# Nanobody design review: a Spirulina subsalsa peptidoglycan-binding domain

The target, a peptidoglycan-binding domain-containing protein from Spirulina subsalsa: MKGSISATQIKFPILSEPLRLGSEGRFVKVLQLQLESQGFFLGRVDGVFGRNTLAAVRAFQAEFGLSIDGVVGAATWRNLGGEYYGREKVVFPMSIFS

The starting binder, a 126-residue nanobody: QVQLQESGGGLVQAGGSLRLSCAASGNNSRIRIMGWYRQAPGKERELVASIASTGIAGYADSVKGRFTISRDNAKNTVYLQMNSLKPEDTAVYYCAAATRSFYGRGGPPTPADKYWGQGTQVTVSS

Backbone model:
């Protein structure tokens, strides 16, 4: 990675790959923060999609009439307000998760 | 705003059972998930079980199959049935509850209000 210099070169990670049990990383931290703010998550925001995150996702899916599969695909992500993290102010600059 | 009161702890022999209760009172209308943490001396607290108002439950691997969480939404009360107890389950058990953000879905994530009880001691002798 050379100097990532220009904001116009930033390809924001849109959720085009599902998050599920075993997923790790900054998208899982964003997921956990959103679930926590909605009152669905009591676990640690650690960026690890473990069983506590799985239960929170399933609870969210049940509450909002989604398929209760524990997998965060497009429908679940959008219902969590997914596009909000594509707006820099809301997602907490990516540095929060580094 | 939300008060949590635990009960049901005590001393029990290994292999035995205990049932913990936790009642939520106060401004509890925004509570979505309730659960139980535990903290052994010198260790970080760990979430052992949680349950949503819909009945969806989650468990730590260390207690799955032995502990069952349940919830009475009318009473805003959560229960933890602990079976096949081991000395490793010895800890202070804290009831916890999380409320939804005032901003709802699609708003910025904000720290959720989390509430804790005072804790109840569970001691499992070998």
């Amino acid at each position: 990675m050379k100097g990532s210099i220009s904001a116009t070169q930033i390809k924001f990670p849109i959720l085009s790959e599902p998050l599920r049990l075993g997923s790790e990383g900054r998208f899982v931290k964003v997921l956990q923060l959103q679930l926590e703010s909605q009152g669905f998550f009591l676990g640690r925001v650690d960026g690890v999609f473990g069983r506590n995150t799985l239960a929170a996702v399933r609870a969210f899916q049940a509450e909002f009439g989604l398929s209760i599969d524990g997998v965060v695909g497009a429908a679940t992500w959008r219902n969590l307000g997914g596009e909000y993290y594509g707006r820099e102010k809301v997602v907490f600059p990516m540095s929060i998760f580094s | 705003q939300v008060q949590l009161q635990e009960s049901g702890g005590g001393l029990v022999q290994a292999g035995g059972s205990l049932r913990l209760s936790c009642a939520a009172s106060g401004n509890n209308s925004r509570i979505r998930i309730m659960g139980w943490y535990r903290q052994a001396p010198g260790k970080e607290r760990e979430l052992v079980a949680s349950i949503a108002s819909t009945g969806i439950a989650g468990y730590a691997d260390s207690v799955k199959g032995r502990f069952t969480i349940s919830r009475d939404n009318a009473k805003n009360t959560v229960y933890l049935q602990m079976n096949s107890l081991k000395p490793e389950d010895t800890a202070v058990y804290y009831c916890a509850a999380a409320t939804r953000s005032f901003y709802g879905r699609g708003g910025p994530p904000t720290p959720a209000d989390k509430y804790w009880g005072q804790g109840t001691q569970v001691t499992v002798s070998s």

The site comprised helical target residues from Glu36 to Gln38 and between Arg51 and Glu63, the loop from Gly39 to Gly43, and Ile68. Initially, binder Ile33 lay against target Phe40 and Leu42, while binder Lys114 and Asp61 formed salt bridges with target Glu36 and Arg51, respectively. Numbering is sequential along each chain, not by an antibody scheme.

All structures here were predicted, and every binding outcome was computed from them rather than measured. Each design was made from, and compared with, the best so far, called the incumbent.

## 1. Ala98Trp + Pro108Gln

Ala98Trp + Pro108Gln scored far below the starting nanobody. In CDR3, Ala98 had rested against target Gly39 and Leu42, while Pro108 had no lasting contact. The variant could not be placed reliably on the target. Tryptophan may have crowded the loop, or losing proline may have loosened CDR3; the pair did not separate these possibilities.

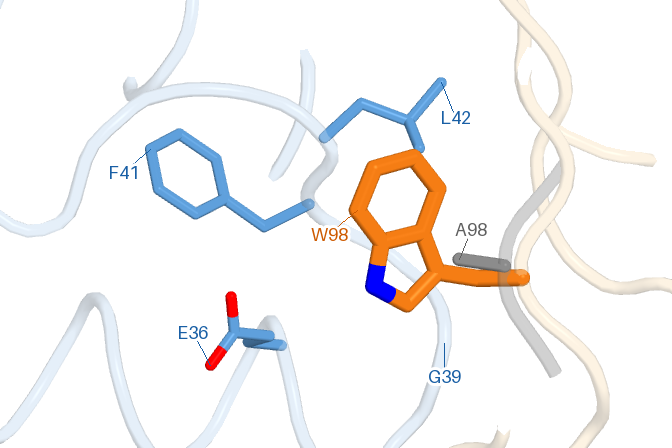
Ala98Trp laid onto the earlier pose near target Glu36, Gly39, Phe41 and Leu42, with the old side chain gray, the new one orange and target residues blue. The close-ups each come from a single predicted structure, whose polar contacts are dashed; the description keeps to bonds found in a majority of the models.

## 2. Gly35Lys

Gly35Lys was computed to be strongly unfavorable. This CDR1 glycine had only grazed target Leu42, and with lysine no dependable pose emerged. A long, charged side chain probably found too little room beside the hydrophobic leucine.

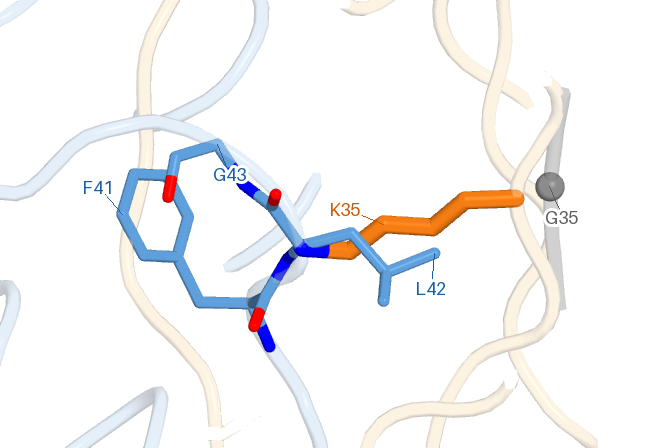
Gly35Lys laid onto the earlier pose beside target Phe41, Leu42 and Gly43.

## 3. Lys114Arg

Lys114Arg scored level with the incumbent and was not kept. Arginine preserved this CDR3 position's salt bridge with target Glu36, met Leu42, and added hydrogen bonds to the backbone of Leu42 and Gly43. The added bonds brought no net gain, suggesting that the shared positive charge mattered more.

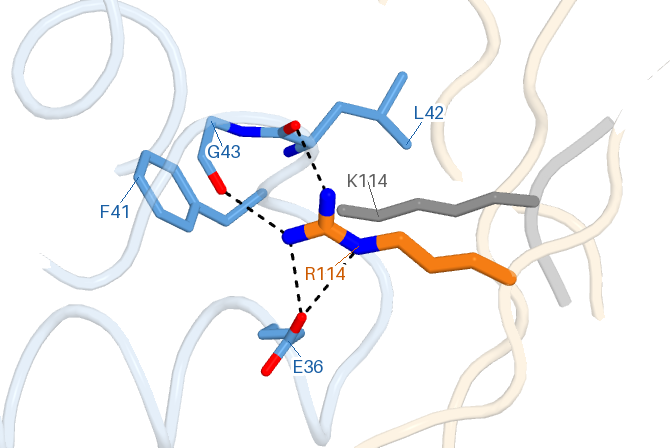
Lys114Arg with target Glu36, Phe41, Leu42 and Gly43.

## 4. Arg100Ser

Computationally, Arg100Ser was neutral, and the incumbent stayed. Arg100 in CDR3 had leaned on target Gln38, which serine scarcely reached. In a shifted pose, binder Arg32 gained a salt bridge with target Glu63, while binder Ile33 lost its backbone hydrogen bond with target Gly39. Such gains and losses may have cancelled.

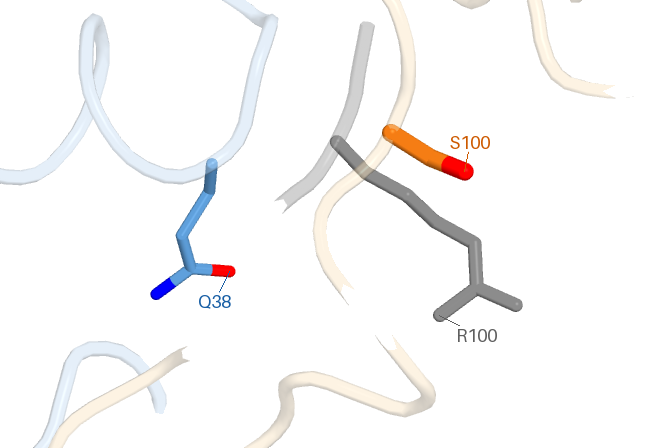
Arg100Ser near target Gln38, with the old binder laid onto the new pose.

## 5. Arg32His + Ala98Leu

Arg32His + Ala98Leu underperformed badly in silico. Arg32 in CDR1 had hydrogen-bonded to the backbone of target Gln38 and lain across Gly39 and Phe40, and Ala98 had met the same loop. The variant had no trustworthy placement. Histidine lacks arginine's reach and leucine needs more space than alanine, so either could have been responsible.

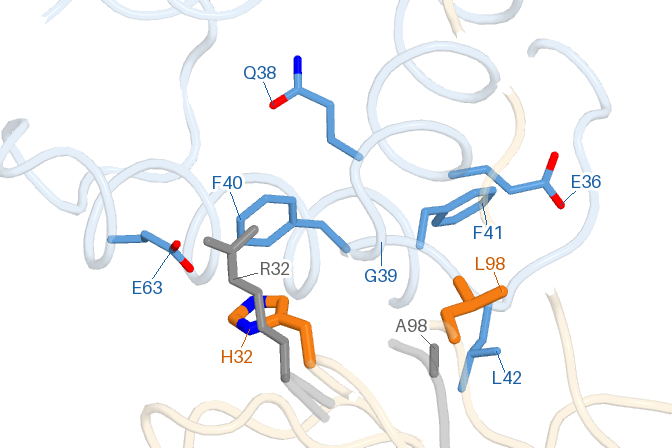
Arg32His + Ala98Leu with target Glu36, Gln38, Gly39, Phe40, Phe41, Leu42 and Glu63.

## 6. Ala57Thr

Ala57Thr scored above the starting nanobody and became the incumbent. Both residues at this CDR2 position merely brushed target Ala55. Elsewhere, target Glu63 gained a salt bridge with binder Arg32 and contact with binder Thr54, while binder Ala96 and Ala98 left target Leu42. The β-branched threonine may have acted indirectly, by adjusting how CDR2 sat against the helix.

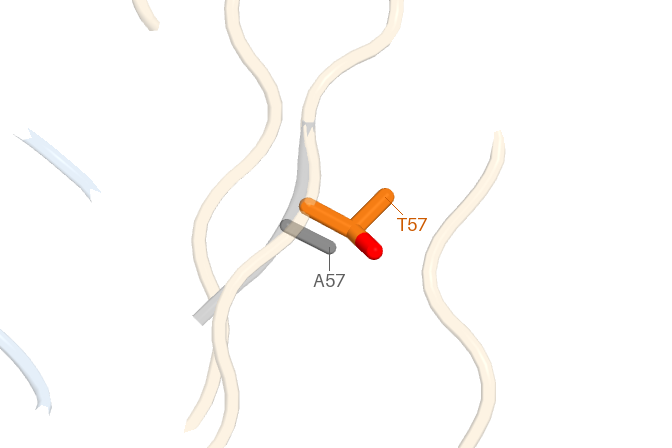
Ala57Thr, with no target residue close enough to be drawn.

## 7. Gly35Arg

Gly35Arg scored far below the new incumbent. Replacing the glycine beside target Leu42 again left the complex without a reliable pose. Together, lysine and arginine argued against long cationic side chains here, though they did not distinguish size from charge.

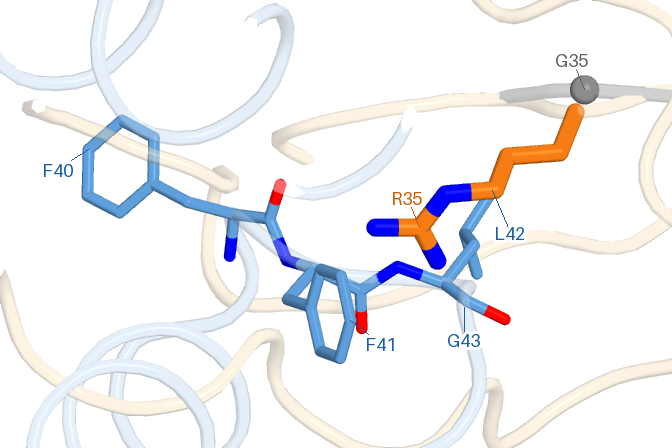
Gly35Arg laid onto the earlier pose beside target Phe40, Phe41, Leu42 and Gly43.

## 8. Ser53Leu

Ser53Leu made no appreciable computed difference and was set aside. The CDR2 serine had made marginal contact with target Glu63, and leucine found no consistent partner. The position apparently lay too near the interface's edge for added hydrophobic surface to help.

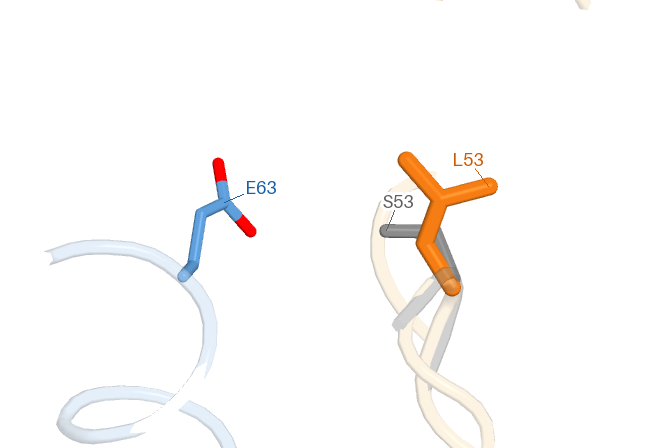
Ser53Leu near target Glu63.

## 9. Thr57Ile + Ala98Ile

In silico, Thr57Ile + Ala98Ile underperformed the incumbent. Ile57 lost threonine's light touch on target Ala55, while Ile98 extended alanine's contact with target Gly39 to Glu36 and Leu42. Crowding at 98 or loss of the hydroxyl at 57 could have outweighed the wider contact. Every enlargement of Ala98 had scored lower, but always alongside another substitution.

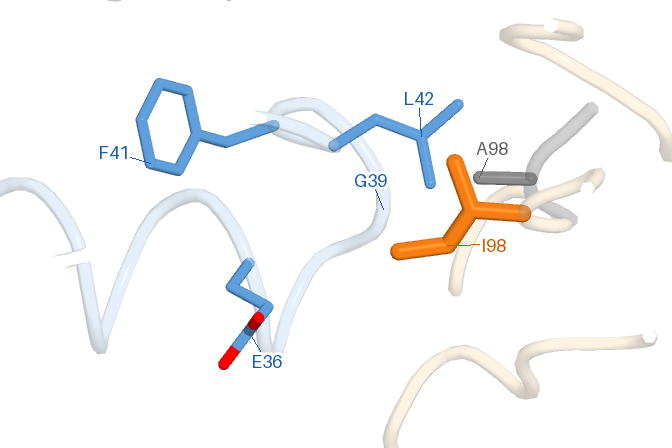
Ala98Ile with target Glu36, Gly39, Phe41 and Leu42.

## 10. Ser50Arg

Ser50Arg was computed to be highly unfavorable. This CDR2 serine had sat just within reach of target Ala55, and the arginine variant yielded no credible complex. A bulky, charged group was probably hard to accommodate against that small nonpolar residue.

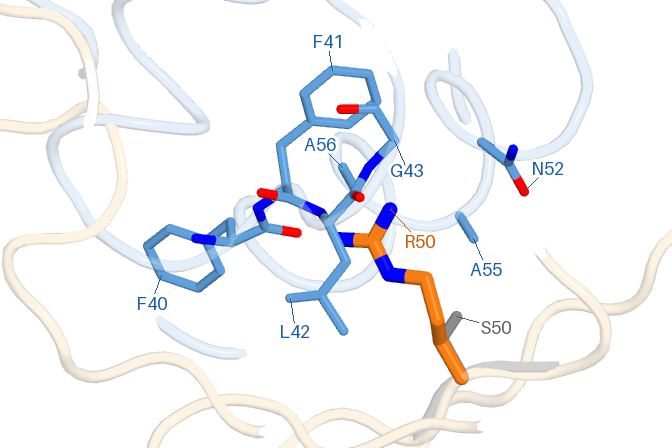
Ser50Arg laid onto the earlier pose among target Phe40, Phe41, Leu42, Gly43, Asn52, Ala55 and Ala56.

## 11. Pro109Lys

Pro109Lys outperformed the incumbent in silico and replaced it. Neither the incumbent's proline nor the new lysine held a persistent target contact, but the pose moved. Framework Tyr37 exchanged its hydrogen bond to the backbone of target Leu42 for one to Asn52, while its side chain settled against Leu42. Binder Ile33 reached target Ala55, and binder Lys64 drew away from the like-charged target Arg51. Removing proline's constraint may have let CDR3 accommodate this seating.

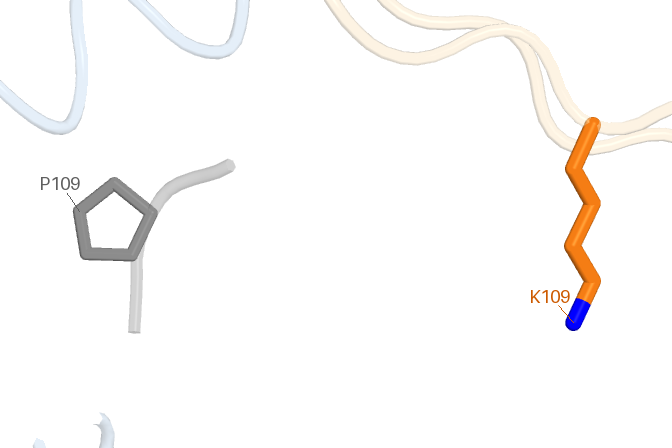
Pro109Lys with the old binder laid onto the new pose and no target residue close enough to be drawn.

## 12. Ile33Tyr + Ala52Ser

Ile33Tyr + Ala52Ser scored far below the incumbent. Tyr33 in CDR1 retained target Phe40 and Leu42 but met Ala59 instead of Ala55; Ser52 in CDR2 still touched Ala59. Binder Thr54 lost target Ala62 and Glu63, and binder Tyr37 no longer rested on Asn52. The larger ring or the more polar serine may have displaced CDR2 from the helix.

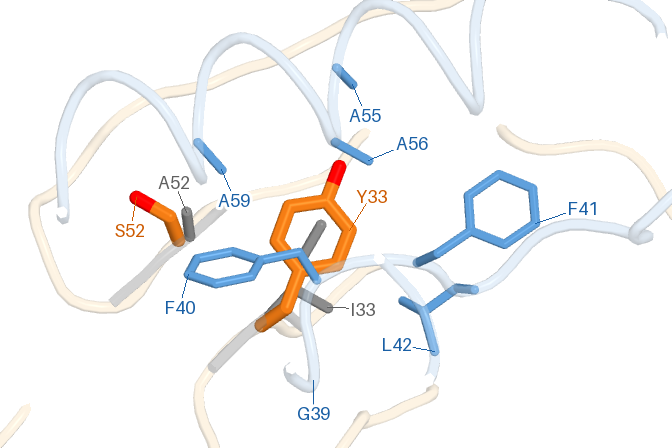
Ile33Tyr + Ala52Ser, with the old binder laid onto the new pose, among target Gly39, Phe40, Phe41, Leu42, Ala55, Ala56 and Ala59.

## 13. Arg100His

The computed effect of Arg100His was strongly unfavorable. Histidine kept little of arginine's contact with target Gln38. The pose shifted, returning binder Tyr37 from target Asn52 to the Leu42 backbone and separating binder Ile33 from Ala55. Serine had given up the same Gln38 contact harmlessly in an earlier background, so the changed seating seemed a likelier explanation than that loss alone.

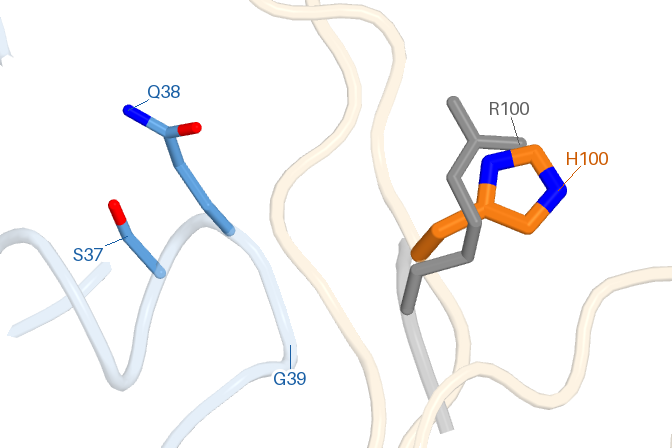
Arg100His with target Ser37, Gln38 and Gly39.

## 14. Asn28Ile

Asn28Ile scored below the incumbent. Neither side chain at this CDR1 position engaged the target consistently. Nevertheless, the pose changed: binder Tyr37 lost target Asn52, and binder Lys64 again approached target Arg51. An altered CDR1 conformation was possible, but no direct contact explained the result.

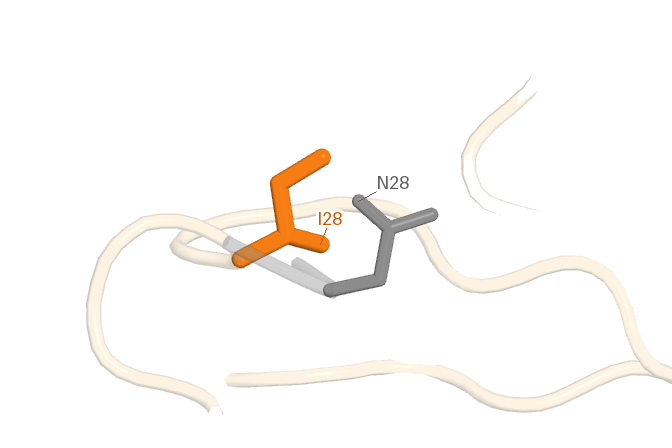
Asn28Ile, with no target residue near enough to be shown.

## 15. Ser50Met + Ala97Phe

Ser50Met + Ala97Phe was computed to be unfavorable. Methionine made fuller contact with target Ala55 than serine had, whereas phenylalanine in CDR3, like alanine, only skimmed Leu42. Binder Ile33 lost target Ala55, and binder Tyr37 left Asn52 for the backbone of Leu42 and Gly43. Added bulk at either position may have disturbed the existing fit.

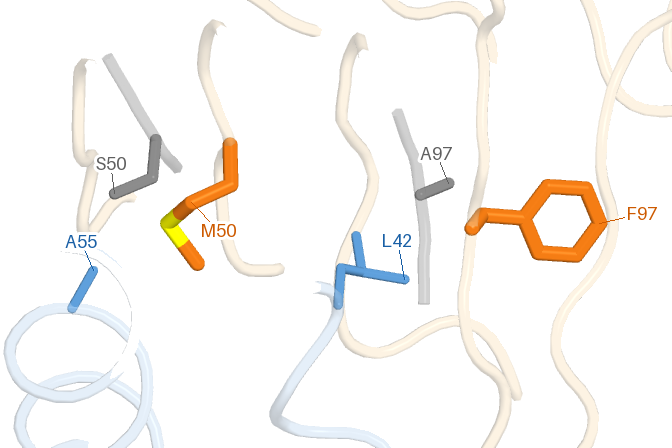
Ser50Met + Ala97Phe with target Leu42 and Ala55.

## 16. Lys114Arg

Lys114Arg, applied to the current incumbent, underperformed it in silico. Lysine now touched target Glu36 and Leu42, bridged to Glu36 and hydrogen-bonded to the Gly43 backbone. Arginine kept the salt bridge but bonded to the Leu42 backbone instead, and in the shifted pose binder Tyr37 lost target Asn52. Neutral in design 3, arginine apparently suited the newer seating less well.

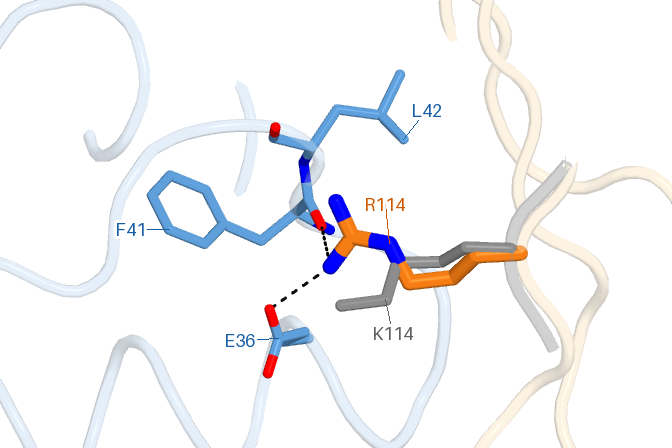
Lys114Arg near target Glu36, Phe41 and Leu42, with the old binder laid onto the new pose.

## 17. Ile33Arg + Ser101Asn

Ile33Arg + Ser101Asn scored far below the incumbent. Ile33 had covered target Phe40, Leu42 and Ala55, and Ser101 in CDR3 had hydrogen-bonded to the Ser37 backbone. No binding mode was predicted with confidence. Placing a charge on that hydrophobic patch was a plausible cause, although the asparagine's contribution was not isolated.

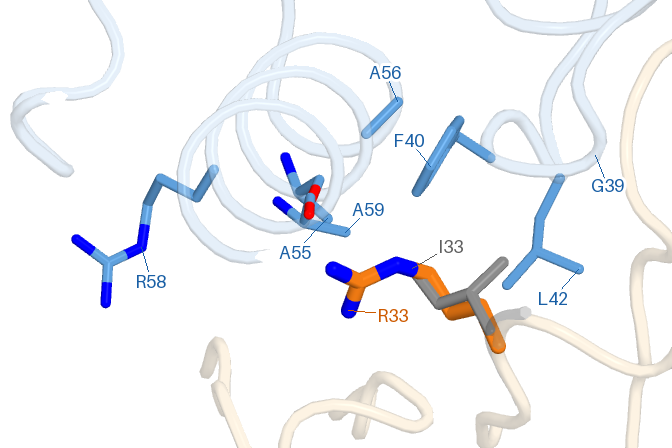
Ile33Arg laid onto the earlier pose among target Gly39, Phe40, Leu42, Ala55, Ala56, Arg58 and Ala59.

## 18. Gly58Asp + Ser101Pro

Gly58Asp + Ser101Pro scored far above the incumbent and was carried forward. Where glycine had made no stable contact, binder Asp58 in CDR2 lay against target Ala55 and Arg58 and formed a salt bridge with the arginine. Pro101 gave up serine's hydrogen bonds to target Ser37 and rested on Gln38. Binder Ile33 lost target Ala55, but the Tyr37 hydrogen bond to Asn52 survived. Charge pairing and a stiffer CDR3 could both have helped, and neither substitution was tested alone.

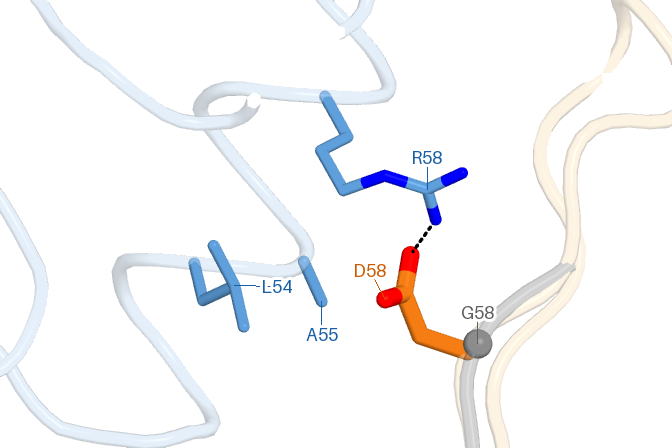
Gly58Asp with target Leu54, Ala55 and Arg58.

## What the predictions favor

Design 18 was the overall best, carrying Ala57Thr + Gly58Asp + Ser101Pro + Pro109Lys. It scored far above the start, with a confidently predicted interface.

Its sequence: QVQLQESGGGLVQAGGSLRLSCAASGNNSRIRIMGWYRQAPGKERELVASIASTGITDYADSVKGRFTISRDNAKNTVYLQMNSLKPEDTAVYYCAAATRPFYGRGGPKTPADKYWGQGTQVTVSS

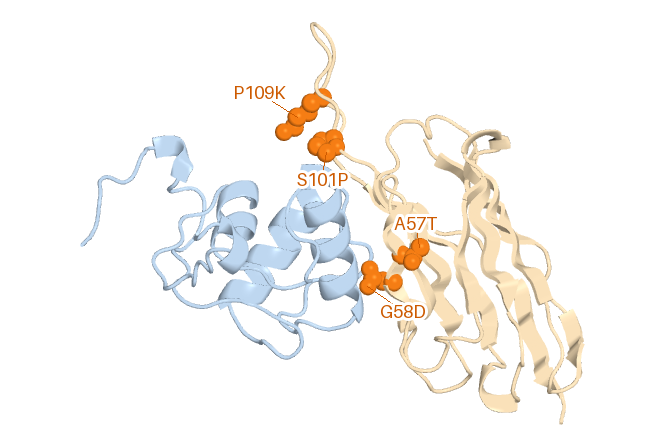
The whole final complex, with the target pale blue, the binder pale orange and side chains that differ from the start as orange spheres.

The predictions favored a compact hydrophobic center, with binder Ile33 on target Phe40 and Leu42 and a small Ala98 against Gly39. Binder Tyr37 lay on target Leu42 and hydrogen-bonded to Asn52, and every later design that lost that bond scored lower. Along the helix, binder Ala52, Thr54 and Ile56 supplied modestly sized side chains against target Ala59 and Ala62.

Complementary charges surrounded this center: binder Arg32 with target Glu63, Lys114 with Glu36, Asp58 with Arg58, and Asp61 with Arg51. Lysine suited position 114 better than arginine in the later pose. Thr57 and Lys109 were each favorable alone, apparently indirectly, while Asp58 and Pro101 were supported only as a pair.

The clearest things to avoid were long cationic side chains at binder positions 35 and 50, and histidine at 100. Larger residues at 33 and 98 also looked unfavorable, though only in paired substitutions. Overall, the models of this target favored a binder that kept its central side chains compact and used its long, charged ones to meet opposite charges at the rim.